The target was a DUF488 domain-containing protein from Clostridia.

Target sequence: MLKVYTAPMNYNGDKKTLDVTVKSGEETFAPTWAMVMKTKKGEMSWAEYKKKYYEKMRESYRQNRERWQDLLEQEEIVLLCYCSSPESCHRRLLADMLVEAGAEYRGELAGGSEGNSNSRSNM

Starting nanobody binder, numbered sequentially along the chain: EVKLVESGGGLVQPGGSLRLSCAASGSISRLLRMGWYRQTPGKQRDLVADILGDAFMAYGDSVKGRFTISRDNTKNTVYLQMNSLKPEDTAVYYCYGLSSDSKHYWGQGTQVTVSS

Folding the sequences together gives this model.
């Protein structure tokens, strides 16, 4: 059973990580650039962001089933994004989707001391 | 351990329908993914459809729009509704399951024959 954690990008612990941002992470699990740009412009609500992220994740499963299987077969993973908190972040949305598929959410891990003011969230 | 048991195969005319079922029994890791593969003699097993959790579905190109996969997670049961059947759908259909402890399970297969 996959154990899923979430953390901000400045996480400095020893658990295996998965970067799920558009800029530096795996495209399979990332939002789109359009979603990031609209969020930065204030043109997308959180409700609309959630809907589009779930739609993208359903499509990414259709396109890359093997990568989703490889993820679910791991012992544990820490999902990384730039937000300081998971509560309006796709890293928590992805964690919830993985739980629906049979994983266990183990909570948010603390990041390091730097970078918490860096506001490139939802990337 | 987990045992997958298929049912619902048989002989059907072109244009007809069948519904396959596969029930998982035994001691219990929850099945993360369940699905159906099919095989004709001399060929590798091909994906027909699978479902991850209860919301993520994928289909082989030759069955899109004609076949529908669904599951009942409370019973670890997966279904395949097969409509508009063609002679090319004739194969042995295997149930597949992936457990939460990363074990892969296959059923023994059920024959589907589409012929006049």
């Amino acid at each position: 059973m996959l154990k899923v954690y979430t953390a901000p990008m400045n996480y400095n612990g020893d658990k295996k990580t998965l970067d799920v941002t558009v800029k530096s992470g795996e495209e399979t699990f990332a939002p789109t650039w359009a979603m990031v740009m609209k969020t930065k412009k204030g043109e997308m609500s959180w409700a609309e962001y959630k809907k589009k992220y779930y739609e993208k994740m359903r499509e990414s499963y259709r396109q890359n089933r093997e990568r989703w299987q490889d993820l679910l077969e791991q012992e544990e993973i820490v999902l990384l994004c730039y937000c300081s908190s998971p509560e309006s972040c796709h890293r928590r949305l992805l964690a919830d989707m993985l739980v629906e598929a049979g994983a266990e959410y183990r909570g948010e891990l603390a990041g390091g001391s730097e970078g918490n003011s860096n506001s490139r969230s939802n990337m | 351990e987990v045992k997958l048991v298929e049912s619902g195969g048989g002989l059907v005319q072109p244009g007809g329908s069948l519904r396959l079922s596969c029930a998982a029994s035994g001691s219990i890791s929850r099945l993360l993914r369940m699905g159906w593969y099919r095989q004709t003699p001399g060929k590798q097993r091909d994906l027909v459809a699978d479902i991850l959790g209860d919301a993520f579905m994928a289909y082989g190109d030759s069955v899109k729009g004609r076949f529908t996969i669904s599951r009942d997670n409370t019973k670890n049961t997966v279904y395949l509704q097969m409509n508009s059947l063609k002679p090319e759908d004739t194969a042995v259909y295997y149930c597949y399951g992936l457990s939460s402890d990363s074990k892969h399970y296959w059923g023994q297969g059920t024959q589907v024959t589409v012929s006049s």

All structures and effects described here came from prediction rather than measurement, and may not reflect real binding.

The first design was R33W+A55D+L98S. Binder R33 had hydrogen-bonded to target Q69 while sitting near the like charge of target R65, binder A55 had grazed target R58 and E100, and binder L98 had rested against target Q69. With these mutations, the complex was predicted to be less stable. W33 hydrogen-bonded to target Y61 and D55 formed a salt bridge with target R58, but S98 lost steady contact, and hydrogen bonds to target R65 and E73 disappeared elsewhere. The losses apparently outweighed the gains.

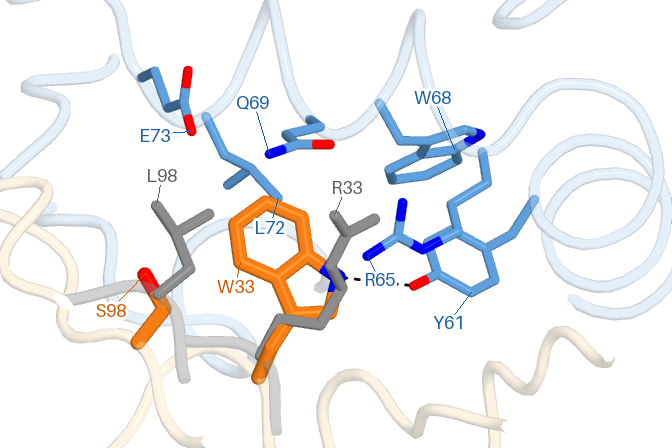
R33W and L98S near target Y61, Q69 and L72, with old side chains gray, new ones orange and target residues blue. In every panel, a dashed line is a polar contact in that particular model; a bond that most other predictions lack is treated as absent in the text.

In L52V+D54N+F56R+S100N, binder L52 and F56 had covered a largely hydrophobic target patch including Y61, W68, L72 and M97. Binder D54 had lain near target E100, and binder S100 had made a backbone hydrogen bond with target M1. Against the parent sequence, still the starting one, predicted affinity fell sharply. No reliable pose emerged. Placing an arginine on that patch, beside target R58, was one plausible cause.

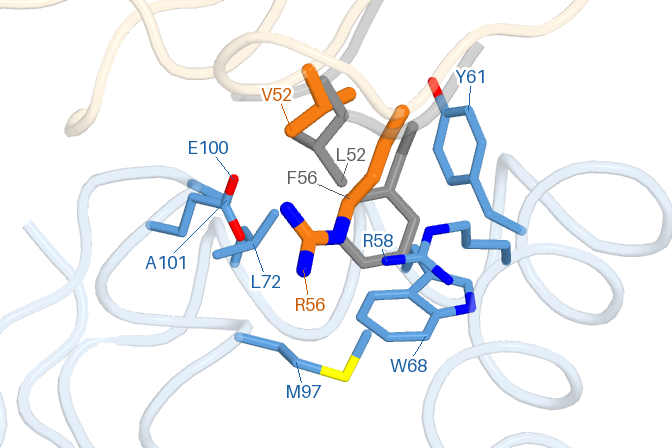
F56R and L52V overlaid on the parent pose, near target R58, Y61, W68 and L72.

Next came R33Y+D50N+A58Y+L98P. Binder D50, in CDR2, had held a salt bridge with target R65 and a hydrogen bond with target Y61. Binder A58 had lain against the same pair, and binder R33 and L98 against target Q69. The set badly hurt modelled binding, leaving the placement uncertain. Asparagine cannot form the salt bridge, though the other mutations could also have contributed.

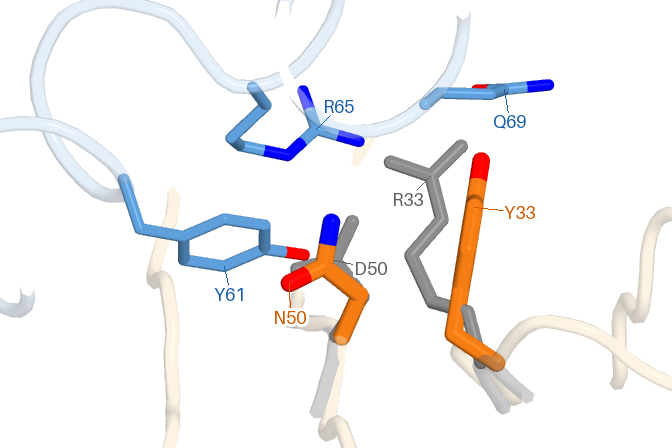
R33Y and D50N overlaid on the parent pose, near target Y61, R65 and Q69.

L32G+G53Y+S100G replaced binder residues that had touched target G102, the edge of target E100 and A101, and target M1, respectively. It was computed to be unfavorable for binding. Y53 settled against target L72 and A101, but both new glycines made only faint contact, and binder R33 lost target Q69. The bulky tyrosine may have shifted the binder.

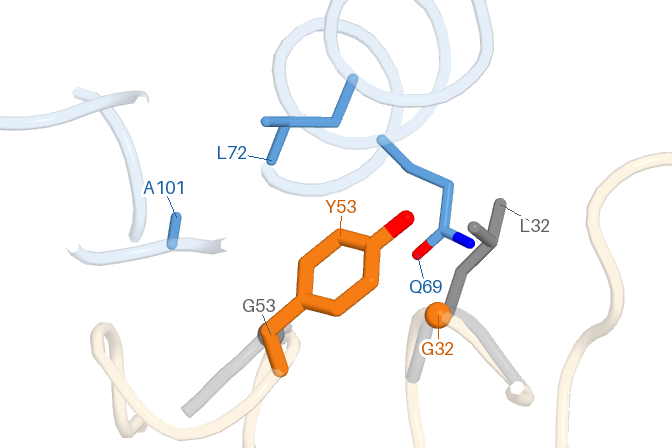
G53Y and L32G near target Q69, L72 and A101, with the old binder overlaid on the new pose.

D50Y+A58L+S100G altered two binder residues facing target Y61 and R65, plus the serine bonded to target M1. The resulting complex was expected to be far less stable. Its pose could not be established, perhaps because larger, uncharged side chains crowded target R65 and removed its salt bridge.

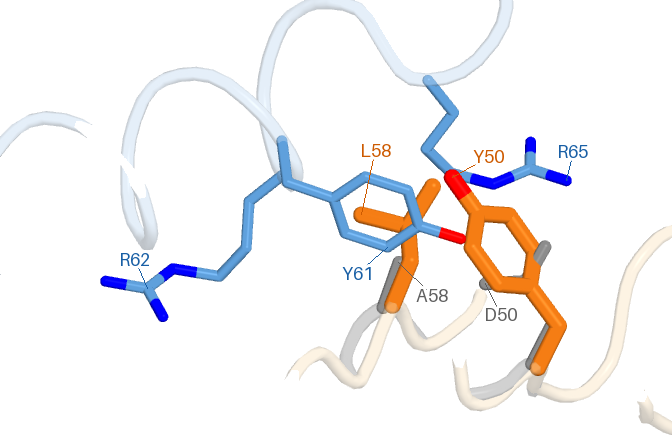
A58L and D50Y overlaid on the parent pose, near target Y61, R62 and R65.

In R30T+L32S+F56L+S102L, binder R30 had had no steady partner and binder L32 had touched target G102. Binder F56 had spanned target M57, R58, Y61, W68 and M97, while binder S102 had bonded to the backbone of target E73. Relative to the parent, the mutations raised predicted affinity, and this design became the parent sequence. L56 kept most of the ring's contacts, L102 leaned on target E73, and binder framework residue K75 gained a salt bridge with target E100. That bridge may have helped, but no single mutation could be credited.

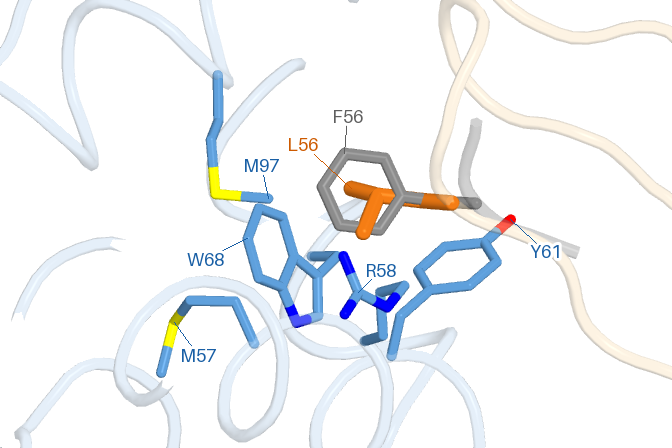
F56L among target M57, R58, Y61, W68 and M97.

Then came A55I, at a binder position that had just brushed target R58. It left modelled binding about the same and was not kept. The isoleucine reached target M97, but this extra hydrophobic contact seemed to add little.

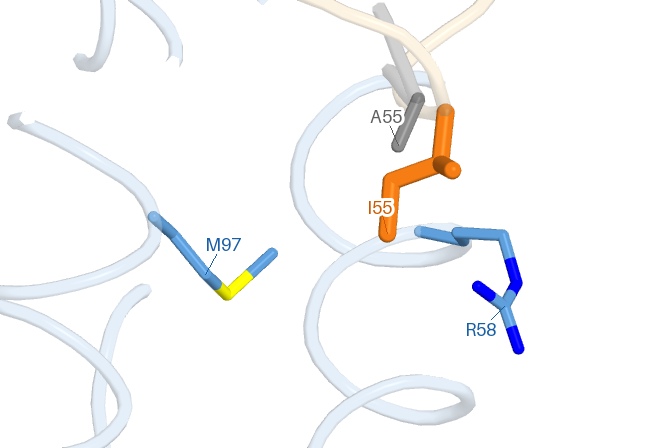
A55I near target R58 and M97.

G53K put a lysine where the binder's glycine had skimmed target E100 and A101. It was predicted to be strongly unfavorable. Despite the nearby acid, no trustworthy pose formed. Taken with the earlier tyrosine, this suggested that the CDR2 turn needed glycine's small size or flexibility.

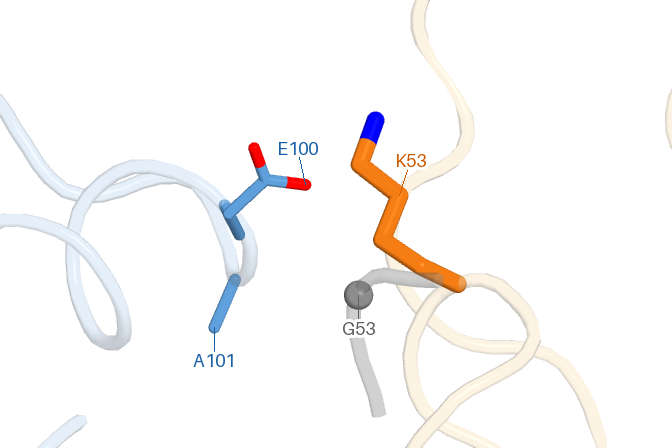
G53K beside target E100 and A101.

In L52F+D54S+M57I, binder L52 had contacted target Y61, L72 and A101, binder D54 had faced the like charge of target E100, and binder M57 had grazed target Y61 and R62. The complex was predicted to be more stable, making this the parent sequence. F52 additionally reached target W68 and L98, S54 hydrogen-bonded to target E100, and I57 stayed peripheral. In the binder's CDR1, T30 met target G102 and S32 bonded to the backbone of target A101. Fuller hydrophobic packing and relief of charge repulsion probably both contributed.

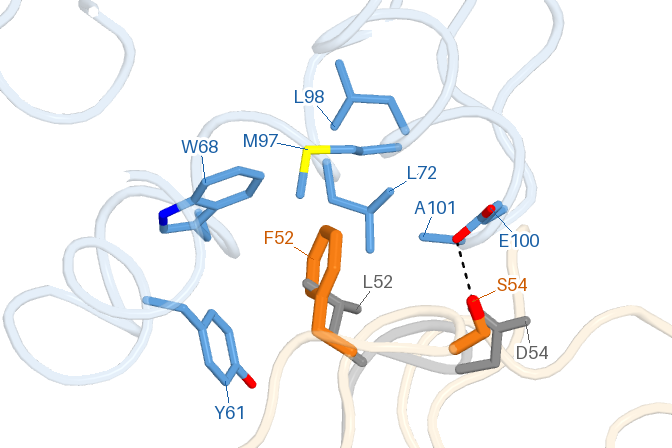
L52F and D54S near target Y61, W68, L72, L98 and E100.

T30M+S32E+D50E+S100A changed those CDR1 residues, the binder aspartate paired with target Y61 and R65, and the binder serine beside target M1 and G102. Computed affinity dropped far below the parent's, with no dependable pose. Glutamate preserved the charge at binder position 50 but may have been too long, although the accompanying mutations left this open.

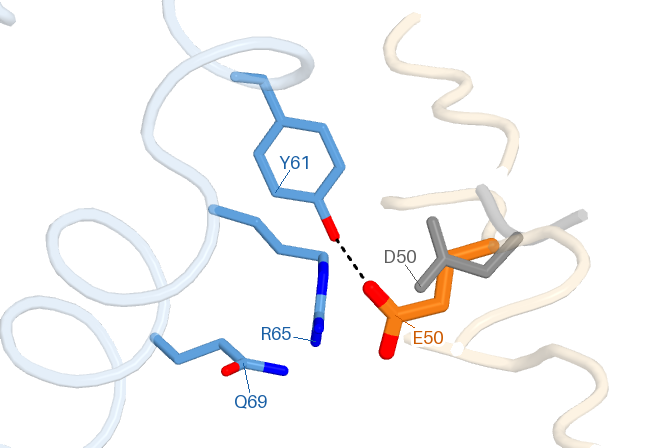
D50E near target Y61, R65 and Q69.

S100V concerned only the binder's CDR3 serine, which had bonded to the backbone of target M1 and touched target G102. It made little difference to predicted binding and was not adopted. V100 kept the G102 contact, and binder Y37 gained a hydrogen bond to target R65. The M1 bond, the T30 contact and the S32 hydrogen bond were lost, so these appeared replaceable.

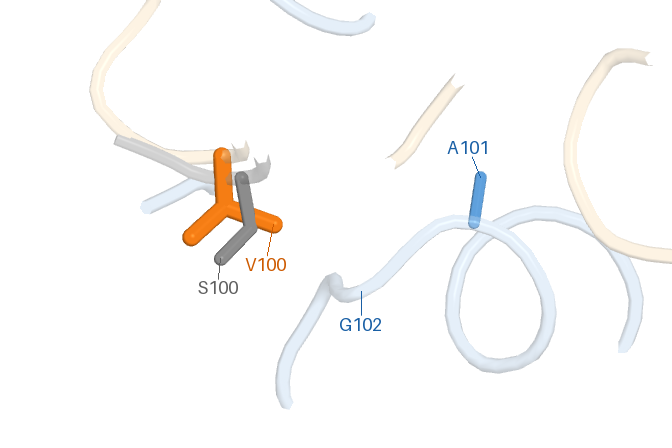
S100V near target A101 and G102.

D50Y on its own replaced the binder aspartate linking target Y61 and R65. It was highly unfavorable for modelled binding, and the pose was unresolved. This isolated the position's importance and suggested that the site needed a compact acid.

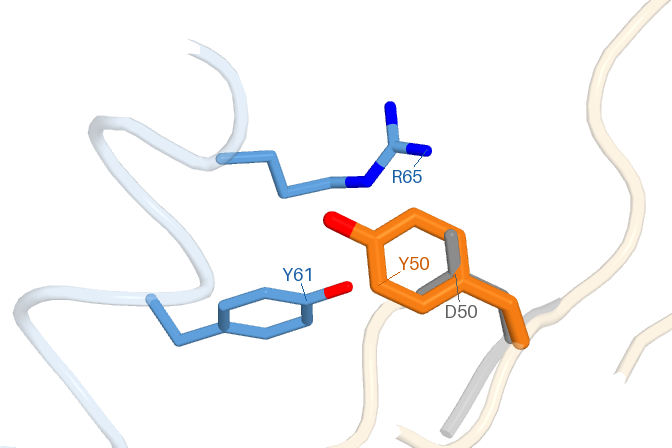
D50Y overlaid on the parent pose, beside target Y61 and R65.

In T30K+S32P+F52R, binder T30 and S32 had engaged target G102 and A101, while binder F52 had filled the hydrophobic patch. With these mutations the complex was expected to be less stable. R52 hydrogen-bonded to target Y61 but missed target W68 and L98. P32 kept contact without a hydrogen bond, K30 had no steady partner, and binder D50 lost its salt bridge. A positive charge probably suited the patch poorly.

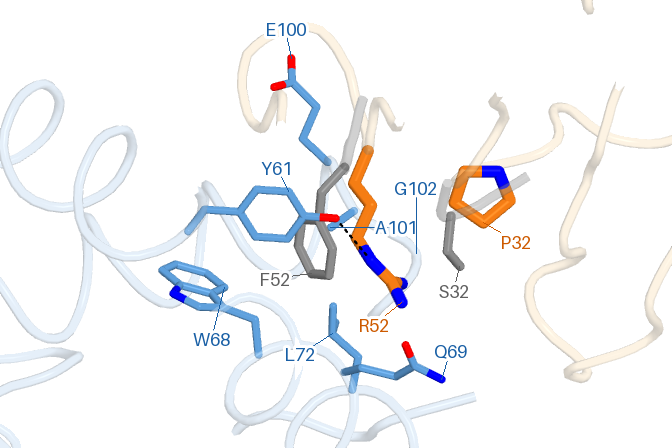
F52R and S32P near target Y61, W68, L72, A101 and G102.

I57P changed a binder residue that had only lightly touched target Y61 and R62. It raised predicted affinity over the parent and was carried forward. The proline itself remained peripheral, but binder D50, L56 and A58 gained contact with target Y61, M57 and R62, respectively, while binder L56 left target M97. Proline may have stiffened the end of CDR2 in a shape that seated its neighbors better.

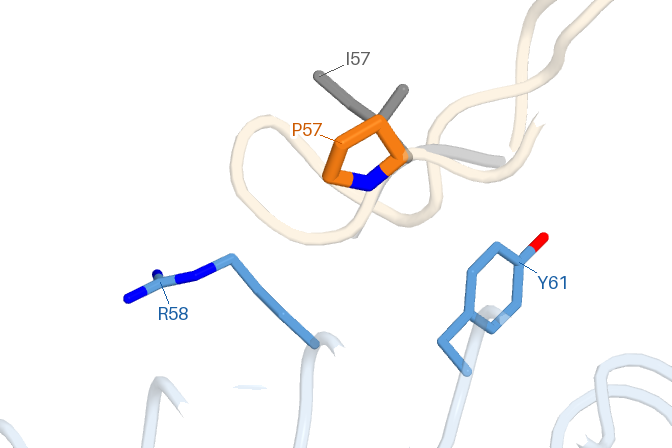
I57P near target R58 and Y61.

Next was R33L+F52L+P57T. Binder R33 had by then hydrogen-bonded to target Y61 and Q69, binder F52 had reached across the patch to target L98, and binder P57 had sat at the rim. The combination hurt computed binding. L33 made no hydrogen bonds, L52 fell short of target L98, T57 stayed marginal, and binder T30 and S32 lost contacts. The arginine's bonds may have been worth its proximity to target R65, though this was not tested alone.

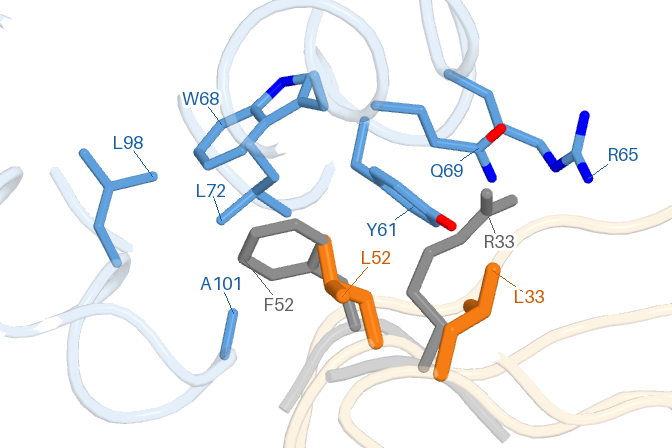
F52L and R33L near target Y61, R65, Q69, L72 and L98.

L98K replaced a leucine in the binder's CDR3 that had only grazed target Q69 and L72. It was predicted to be very unfavorable, and no credible pose remained. Such light contacts did not explain the drop, but the leucine may have supported the binder's own loop structure.

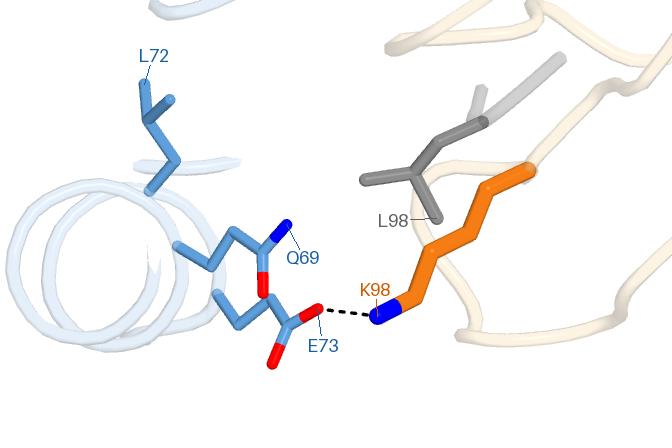
L98K near target Q69, L72 and E73.

In D50N+L56Y+L98V+L102I, binder D50 had anchored target Y61 and R65, and binder L56 had lain against target M57, R58, Y61 and W68. Binder L98 had brushed target Q69 and L72, and binder L102 had touched target E73. The modelled complex was much less stable and had no well-defined arrangement. Losing the aspartate was again a likely cause, though not a separable one.

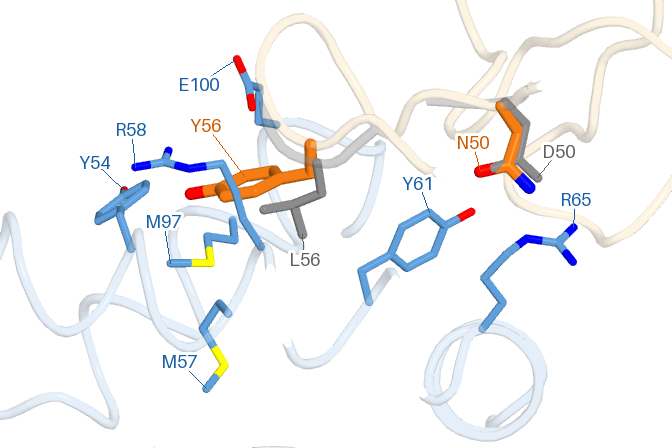
L56Y and D50N overlaid on the parent pose, near target M57, R58, Y61 and R65.

F52L alone removed the binder ring that had contacted target Y61, W68, L72, L98 and A101. Compared with the parent sequence, it lowered predicted affinity. Leucine kept all of these partners except target L98, while binder T30 lost target G102 and binder S32 lost its hydrogen bond. The larger ring probably filled the patch more completely.

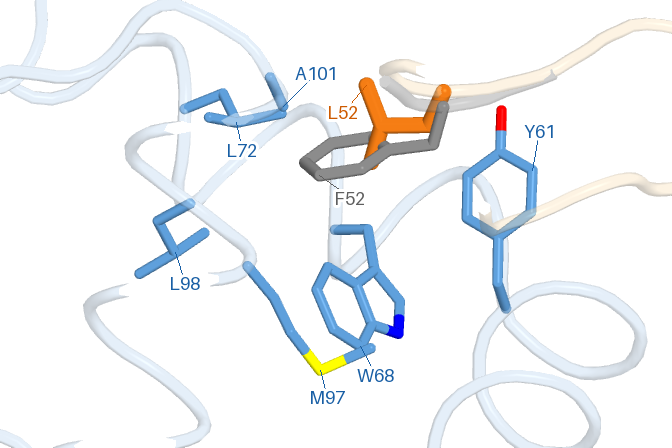
F52L among target Y61, W68, L72, L98 and A101.

The best design carried R30T+L32S+L52F+D54S+F56L+M57P+S102L. It had a confidently modelled interface and was predicted to bind far better than the starting nanobody.

Final sequence: EVKLVESGGGLVQPGGSLRLSCAASGSISTLSRMGWYRQTPGKQRDLVADIFGSALPAYGDSVKGRFTISRDNTKNTVYLQMNSLKPEDTAVYYCYGLSSDLKHYWGQGTQVTVSS

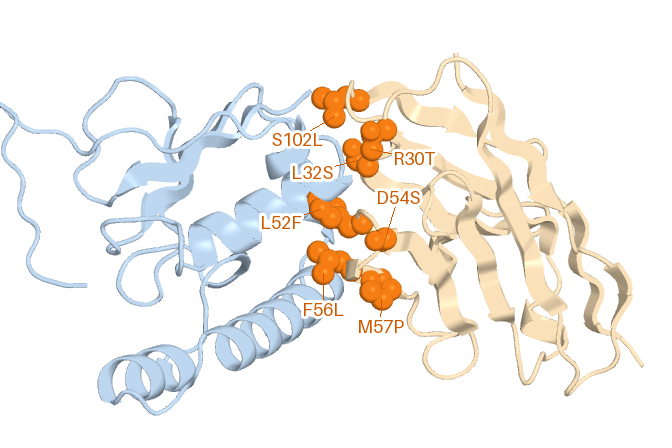
The final complex, with the target pale blue, the binder pale orange and side chains that differed from the start as orange spheres.

Overall, the predictions favored a binder whose CDR2 covered the target's helical face around Y61. The core was aspartate at binder position 50 for target Y61 and R65, phenylalanine at binder 52 for target W68, L72 and L98, and a hydrophobic residue such as leucine at binder 56. Proline at binder 57 helped, apparently indirectly. With less direct evidence, the predictions also favored binder R33 bonding to target Y61 and Q69, a small A58, and neutral S54 and positive K75 facing target E100. Binder positions 55 and 100 tolerated branched hydrophobic residues without gain.

The changes to avoid were replacing binder D50, G53 or L98, where every design that did so fared worse in the predictions, shrinking binder F52, and probably placing positive charge on the target's hydrophobic patch.